Client: How does a binder cover a greasy helical surface bordered by acidic side chains? That is the problem at this site on the LexA repressor DNA-binding domain-containing protein from an Afipia species.

The target sequence is: MNATARTVQFGLTPRQQECLDAIKAHIATHHCAPTRGELADALGLRSKGHVNLMLASLEARGWIKVQPNAARAIVVLSKTDDDLSPAVEAALQAHCERTGERRADIINDAVMLFLDGVAYDGDDL

The starting minibinder is: MSKKEKKEIIEFIEQIILALLKIKEARRNGKNGDSFFKKLSSYIYKKNRKYAKIFLKIVKKIKKKFKQ

Co-folded model of the target and the binder:
Amino acid sequence: MNATARTVQFGLTPRQQECLDAIKAHIATHHCAPTRGELADALGLRSKGHVNLMLASLEARGWIKVQPNAARAIVVLSKTDDDLSPAVEAALQAHCERTGERRADIINDAVMLFLDGVAYDGDDL
Amino acid sequence: MSKKEKKEIIEFIEQIILALLKIKEARRNGKNGDSFFKKLSSYIYKKNRKYAKIFLKIVKKIKKKFKQ
């Protein structure tokens, strides 16, 4: 059973989510990871120490990997980006943009329907 | 679990997602999605008969929730 890969992502504070989003945006735009200074600027923080604490928290929760002593060595560990076909991802995105529903809620509903359906298959009577 | 088994499960969950989206849109538009579900069920049946049976039960459950 592999339906619960998303439990690692549950617990992020709004600030930690903002930090993760900033890392993703920088990689998407510049094709390299941000430095701690660039992250501090993006997050409105005066201290790289606060950035290091947030990165340590994200890494401990399995969202990124950080190599010590390297300026641009942050890798985002996304478990959900490779799970669905591009066509289904596009349909989900279009629906969510149109309705305001969260992508994660729809996927969770589908996974729960799958699990309930499989659990009751041998119990048709 | 083998790589092939994971792929089949993910693909089936994708079909459930598509069914959810279709029913939500049909409710919003007042349209009937039965043709779509028949085609999707036939596709699943060709791939895996067990999943086709489960899929029809899932569609009935979703329709009952949204009264369609």

Consultant: It has to bury hydrophobic groups while leaving charges paired or in water. The structures and binding changes here are computational predictions, not observations. Mutations always refer to the binder.

Client: What happens in trial 1, with M1P and I62L?

Consultant: Binder Met1 has no stable contact, while Ile62 rests on target Leu113. The variant is predicted to bind far more weakly, with no reliable pose. The contacts don't explain so large a loss.

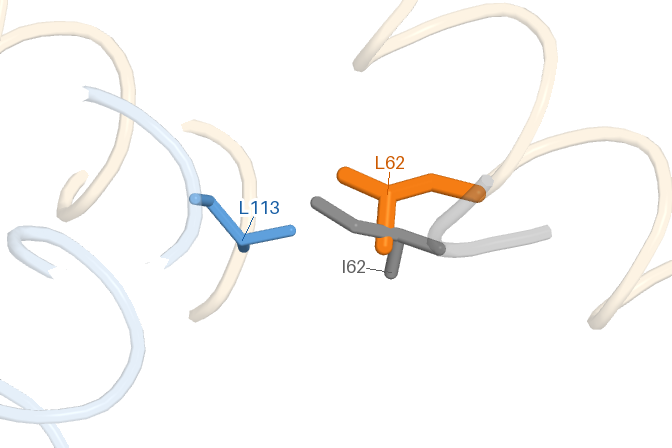
I62L is overlaid on the earlier pose beside target Leu113, with the old side chain gray, the new orange and the target blue. These views use one predicted model apiece and draw its polar contacts as dashes; the text follows the consensus of the predictions, so the two can differ.

Client: Trial 2 makes E14Q, Y43M and K53R.

Consultant: Binder Glu14 lies against target Leu84 and Val88 and hydrogen-bonds to the Ser85 backbone. Binder Tyr43 has no steady partner, and Lys53 grazes target Asp121. Predicted affinity is about unchanged, so the start remains the working design. Gln14 keeps those contacts and adds a hydrogen bond to target Ser85, and Arg53 forms a salt bridge with target Asp121, without net benefit.

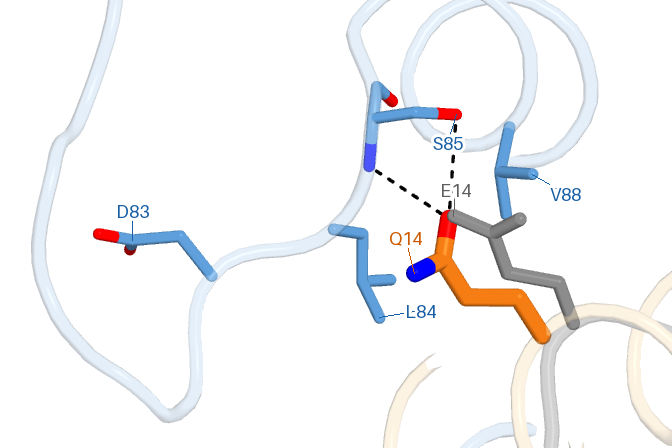
E14Q is shown with target Leu84, Ser85 and Val88.

Client: And trial 3, with F12M, L21Y and K50E?

Consultant: Binder Phe12 meets target Phe114, Lys50 meets target Asp121, and Leu21 nestles among target Ala91, Leu92, His95 and Ile106. The set is predicted to be severely damaging. No dependable pose emerges; tyrosine may be too bulky, and glutamate may repel Asp121.

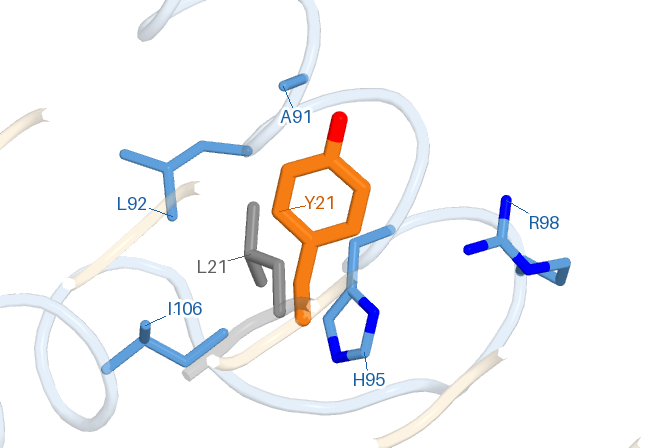
L21Y is overlaid on the earlier pose among target Ala91, Leu92, His95 and Ile106.

Client: Trial 4 combines I16E, K24N and K57T.

Consultant: Binder Ile16 touches target Ala110, Leu113 and Phe114, while binder Lys24 and Lys57 pair with target Glu101 and Asp124, respectively. This is a far poorer predicted binder, with uncertain placement. It probably forces a charge into the hydrophobic patch while sacrificing salt bridges.

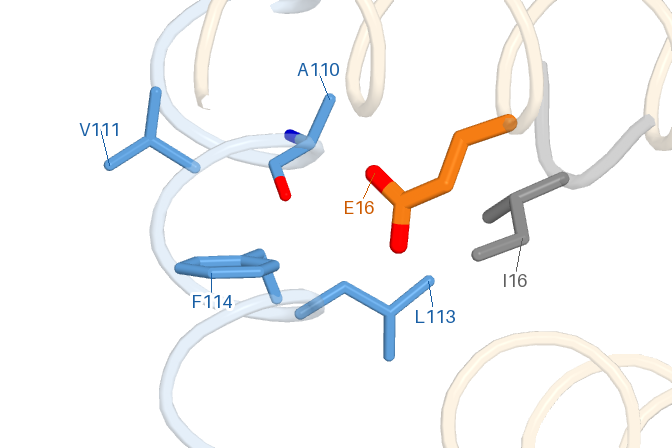
I16E is shown with target Ala110, Leu113 and Phe114.

Client: What about I13L, L20I and R28W in trial 5?

Consultant: Binder Ile13 contacts target Val111 and Phe114, Leu20 contacts target Asp109, Ala110 and Leu113, and Arg28 sits near the like-charged target Arg98. The mutations are expected to reduce affinity. Leu13 and Ile20 keep the same partners and Trp28 finds none, so altered branching may fit less well.

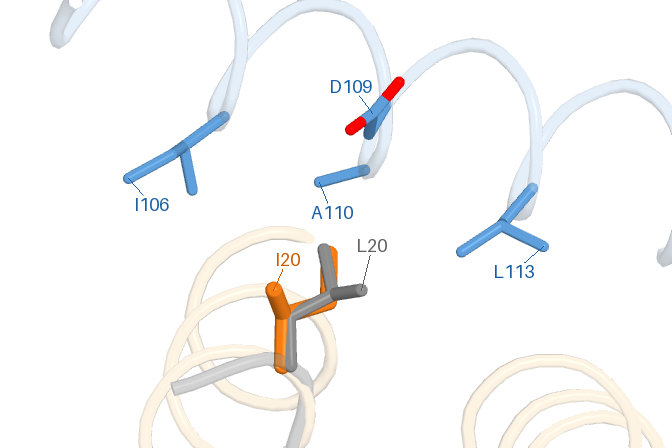
L20I is shown with target Asp109, Ala110 and Leu113.

Client: Trial 6 has F12I, L21I and S42E.

Consultant: Binder Phe12 leans on target Phe114, Leu21 fills the pocket by target Leu92, and Ser42 has no lasting contact. The variant is inferior by the score. Ile12 still meets Phe114, but Ile21 loses target Ala91 and Ile106. Binder Ile16 also loses target Leu113 as Ile58 gains target Phe114, suggesting less favorable packing.

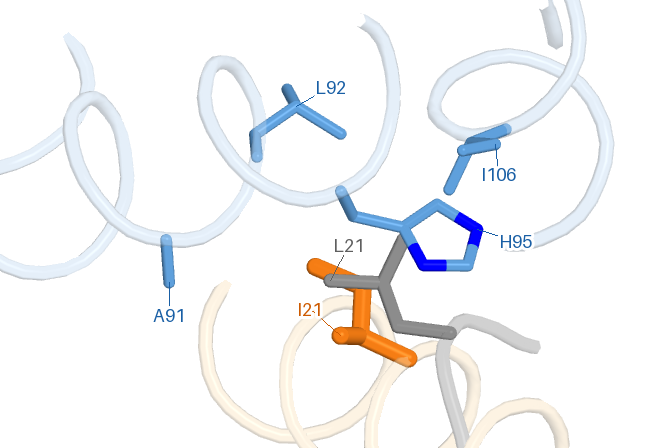
L21I is shown with target Ala91, Leu92, His95 and Ile106.

Client: How do I13F, E14K and L18I fare in trial 7?

Consultant: Binder Ile13 touches target Val111 and Phe114, Glu14 holds the target Ser85 backbone, and Leu18 touches target Val88. The variant is predicted to bind much more weakly. Without a trustworthy pose, crowding by phenylalanine and loss of the hydrogen bond are only guesses.

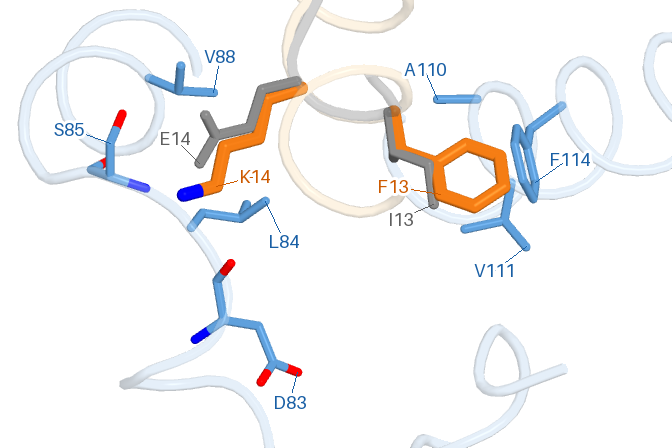
E14K and I13F are overlaid on the earlier pose near target Ser85, Val111 and Phe114.

Client: Trial 8 makes K7R and K65R.

Consultant: Neither lysine has a steady target partner. The pair is expected to enhance affinity, and this becomes the working design. Arg7 stays unengaged, but Arg65 forms a salt bridge with target Asp109. Arginine's longer reach and broad charged group are the likely reason, though neither mutation is tested alone.

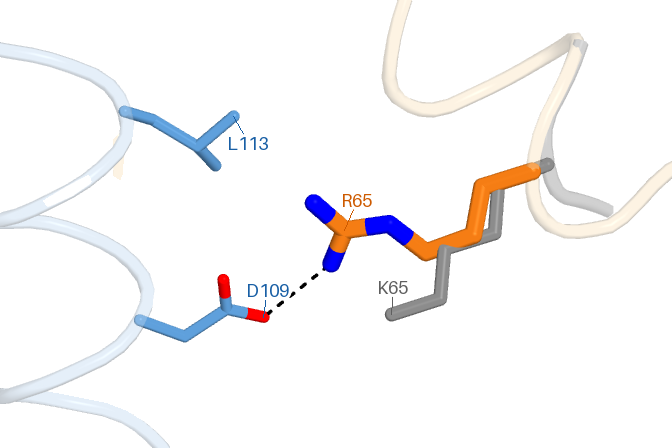
K65R is shown near target Asp109 and Leu113, with the old binder overlaid on the new pose.

Client: And F12L, E14V and L18N in trial 9?

Consultant: Binder Phe12 contacts target Phe114, while Glu14 and Leu18 share target Val88. The result is a much poorer predicted binder, lacking a credible pose. Valine's side chain cannot hydrogen-bond to target Ser85, and asparagine is a polar partner for Val88; either could matter.

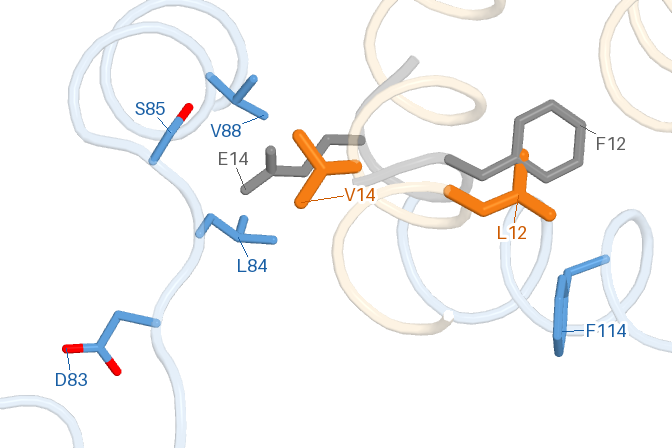
E14V and F12L are shown with target Ser85, Val88 and Phe114.

Client: Trial 10 pairs R7Q with E14F.

Consultant: Binder Arg7 has no regular contact, whereas Glu14 bonds to the target Ser85 backbone. The pair is predicted to be highly damaging, and the pose is unresolved. I suspect the aromatic ring, which adds bulk and cannot replace that bond.

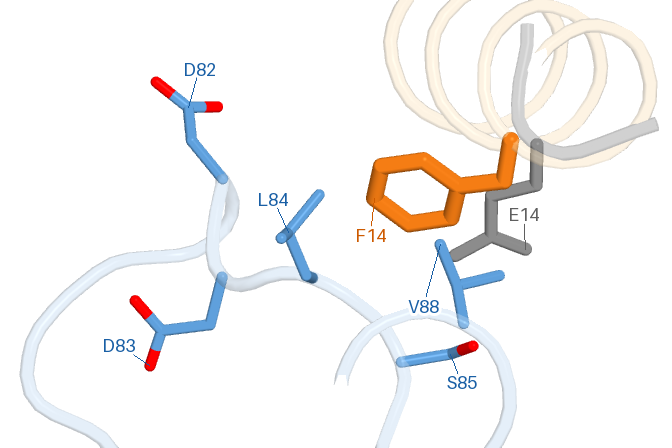
E14F is shown with target Leu84, Ser85 and Val88.

Client: What of trial 11, with F12L, E14P and Y51K?

Consultant: Binder Phe12 and Tyr51 both touch target Phe114 in the working design, and Glu14 engages target Ser85. The variant is far inferior by the score and cannot be placed reliably. Proline may distort the first helix, while the other mutations may uncover Phe114.

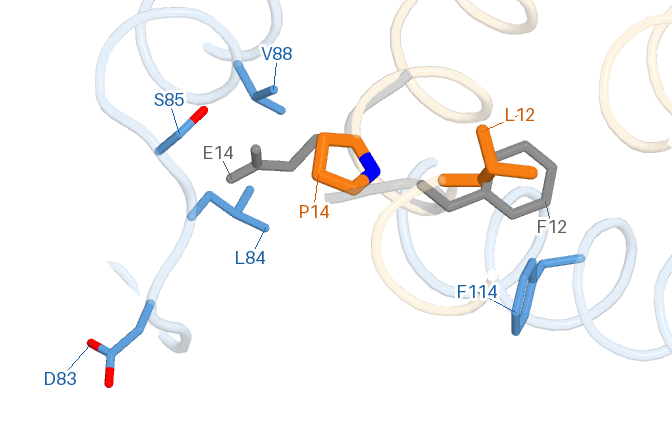
E14P and F12L are shown with target Ser85, Val88 and Phe114.

Client: Trial 12 brings L20M and I54L.

Consultant: Binder Leu20 covers target Asp109, Ala110 and Leu113, and Ile54 covers target Gly117, Val118 and Asp121. The variant is predicted to bind more weakly. Met20 keeps its partners, but Leu54 trades target Val118 and Asp121 for Phe114. Shape seems to matter beyond hydrophobicity.

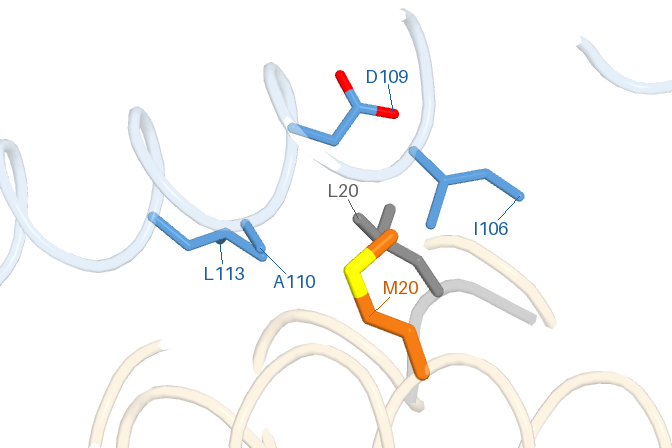
L20M is shown with target Asp109, Ala110 and Leu113.

Client: And K6E, E14P and R28Q in trial 13?

Consultant: Of these binder residues, only Glu14 now has steady contacts, with target Leu84, Ser85 and Val88. The set is expected to reduce affinity sharply. No convincing pose results, plausibly because proline removes the hydrogen bond and strains the helix.

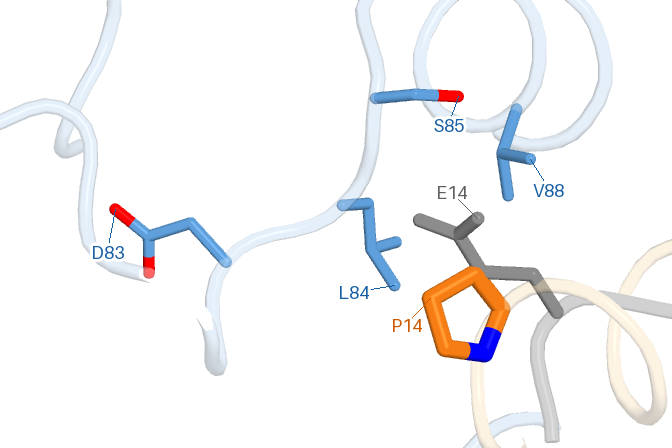
E14P is shown with target Leu84, Ser85 and Val88.

Client: Trial 14 combines A26D, K38E and K53R.

Consultant: None of the old residues consistently touches the target in the working design. The variant is predicted to bind more tightly, and all three mutations carry forward. Arg53 pairs with target Asp121, binder Lys6 gains target Asp81, and the new acids make no stable contact. The bridge may help, but it also appears in trial 2 without a gain, so the accompanying mutations probably matter.

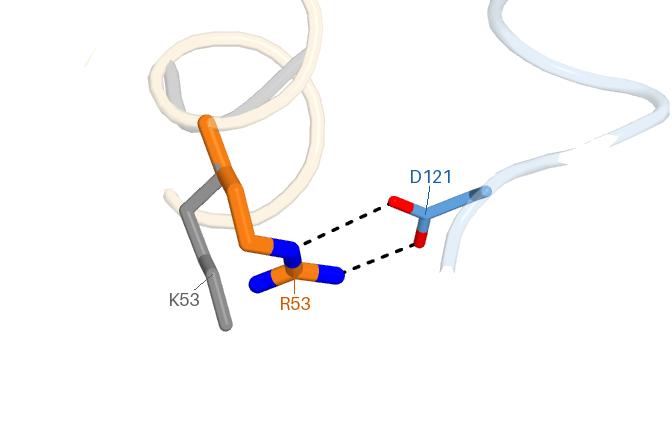
K53R is shown beside target Asp121, with the old binder overlaid on the new pose.

Client: What do K3I, K24L and E25S do in trial 15?

Consultant: Binder Lys3 is unengaged, Lys24 touches target His95 and pairs with Glu101, and binder Glu25 pairs with target Arg98. This is a poorer predicted binder. Leu24 retains His95, but both salt bridges vanish, which a new one between binder Lys61 and target Asp116 apparently cannot offset.

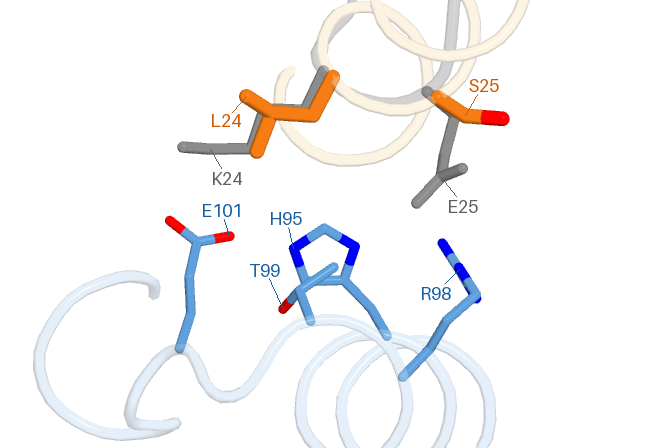
K24L and E25S are shown with target His95, Arg98 and Glu101.

Client: Trial 16 makes L21I, K50R and I62L.

Consultant: Binder Leu21 sits among target Ala91, Leu92, His95 and Ile106, Lys50 touches target Asp121, and Ile62 touches target Leu113. The set is predicted to be advantageous and joins the working design. Arg50 forms a salt bridge with Asp121 and a hydrogen bond to the target Val118 backbone. Ile21 keeps only Leu92 and His95, and Leu62 just brushes Leu113. Arg50 is the likeliest contributor, since the other mutations lose contact and each appears in an earlier poorer variant, but nothing isolates it.

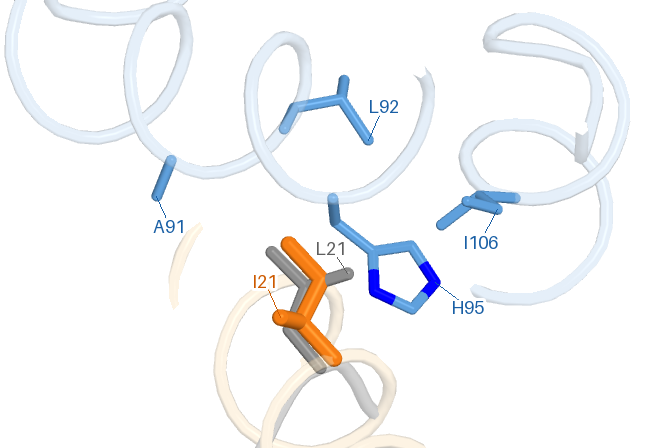
L21I is shown with target Ala91, Leu92, His95 and Ile106.

Client: Which design is best overall?

Consultant: The one from trial 16, carrying K7R, L21I, A26D, K38E, K50R, K53R, I62L and K65R. It is predicted to bind far more tightly than the start, with a confidently modelled interface.

Its sequence is: MSKKEKREIIEFIEQIILALIKIKEDRRNGKNGDSFFEKLSSYIYKKNRRYARIFLKIVKKLKKRFKQ

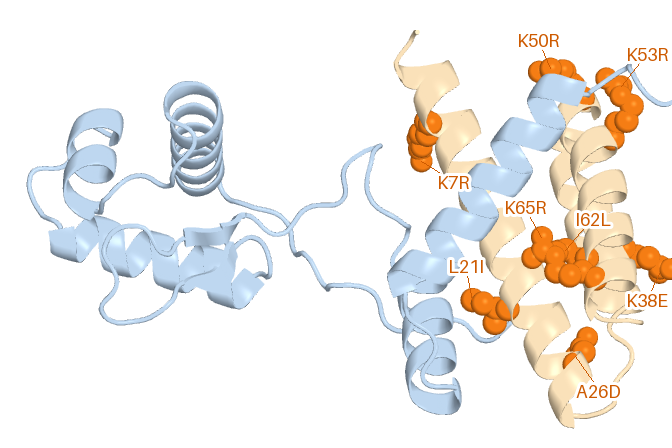
The final complex shows the target in pale blue, the binder in pale orange and side chains that differ from the start as orange spheres.

Client: So what does this target want from a binder?

Consultant: The predictions favor a hydrophobic face. Binder Ile9, Phe12, Ile13, Ile16 and Tyr51 surround target Phe114, while aliphatic residues at binder positions 17, 18, 20, 21, 54 and 58 cover the neighboring surface. Binder position 14 suits glutamate or glutamine, which can hydrogen-bond to the target Ser85 backbone.

At the rim they favor complementary charges: binder Lys24 and Glu25 opposite target Glu101 and Arg98, arginines at 50 and 53 for target Asp121, and arginine at 65 for target Asp109. Because the mutations come in groups, individual lessons are tentative, but the predictions argue against charge or extra bulk in the hydrophobic face, reshaping binder Leu20, dropping the rim salt bridges, and putting proline, lysine or a hydrophobic residue at position 14.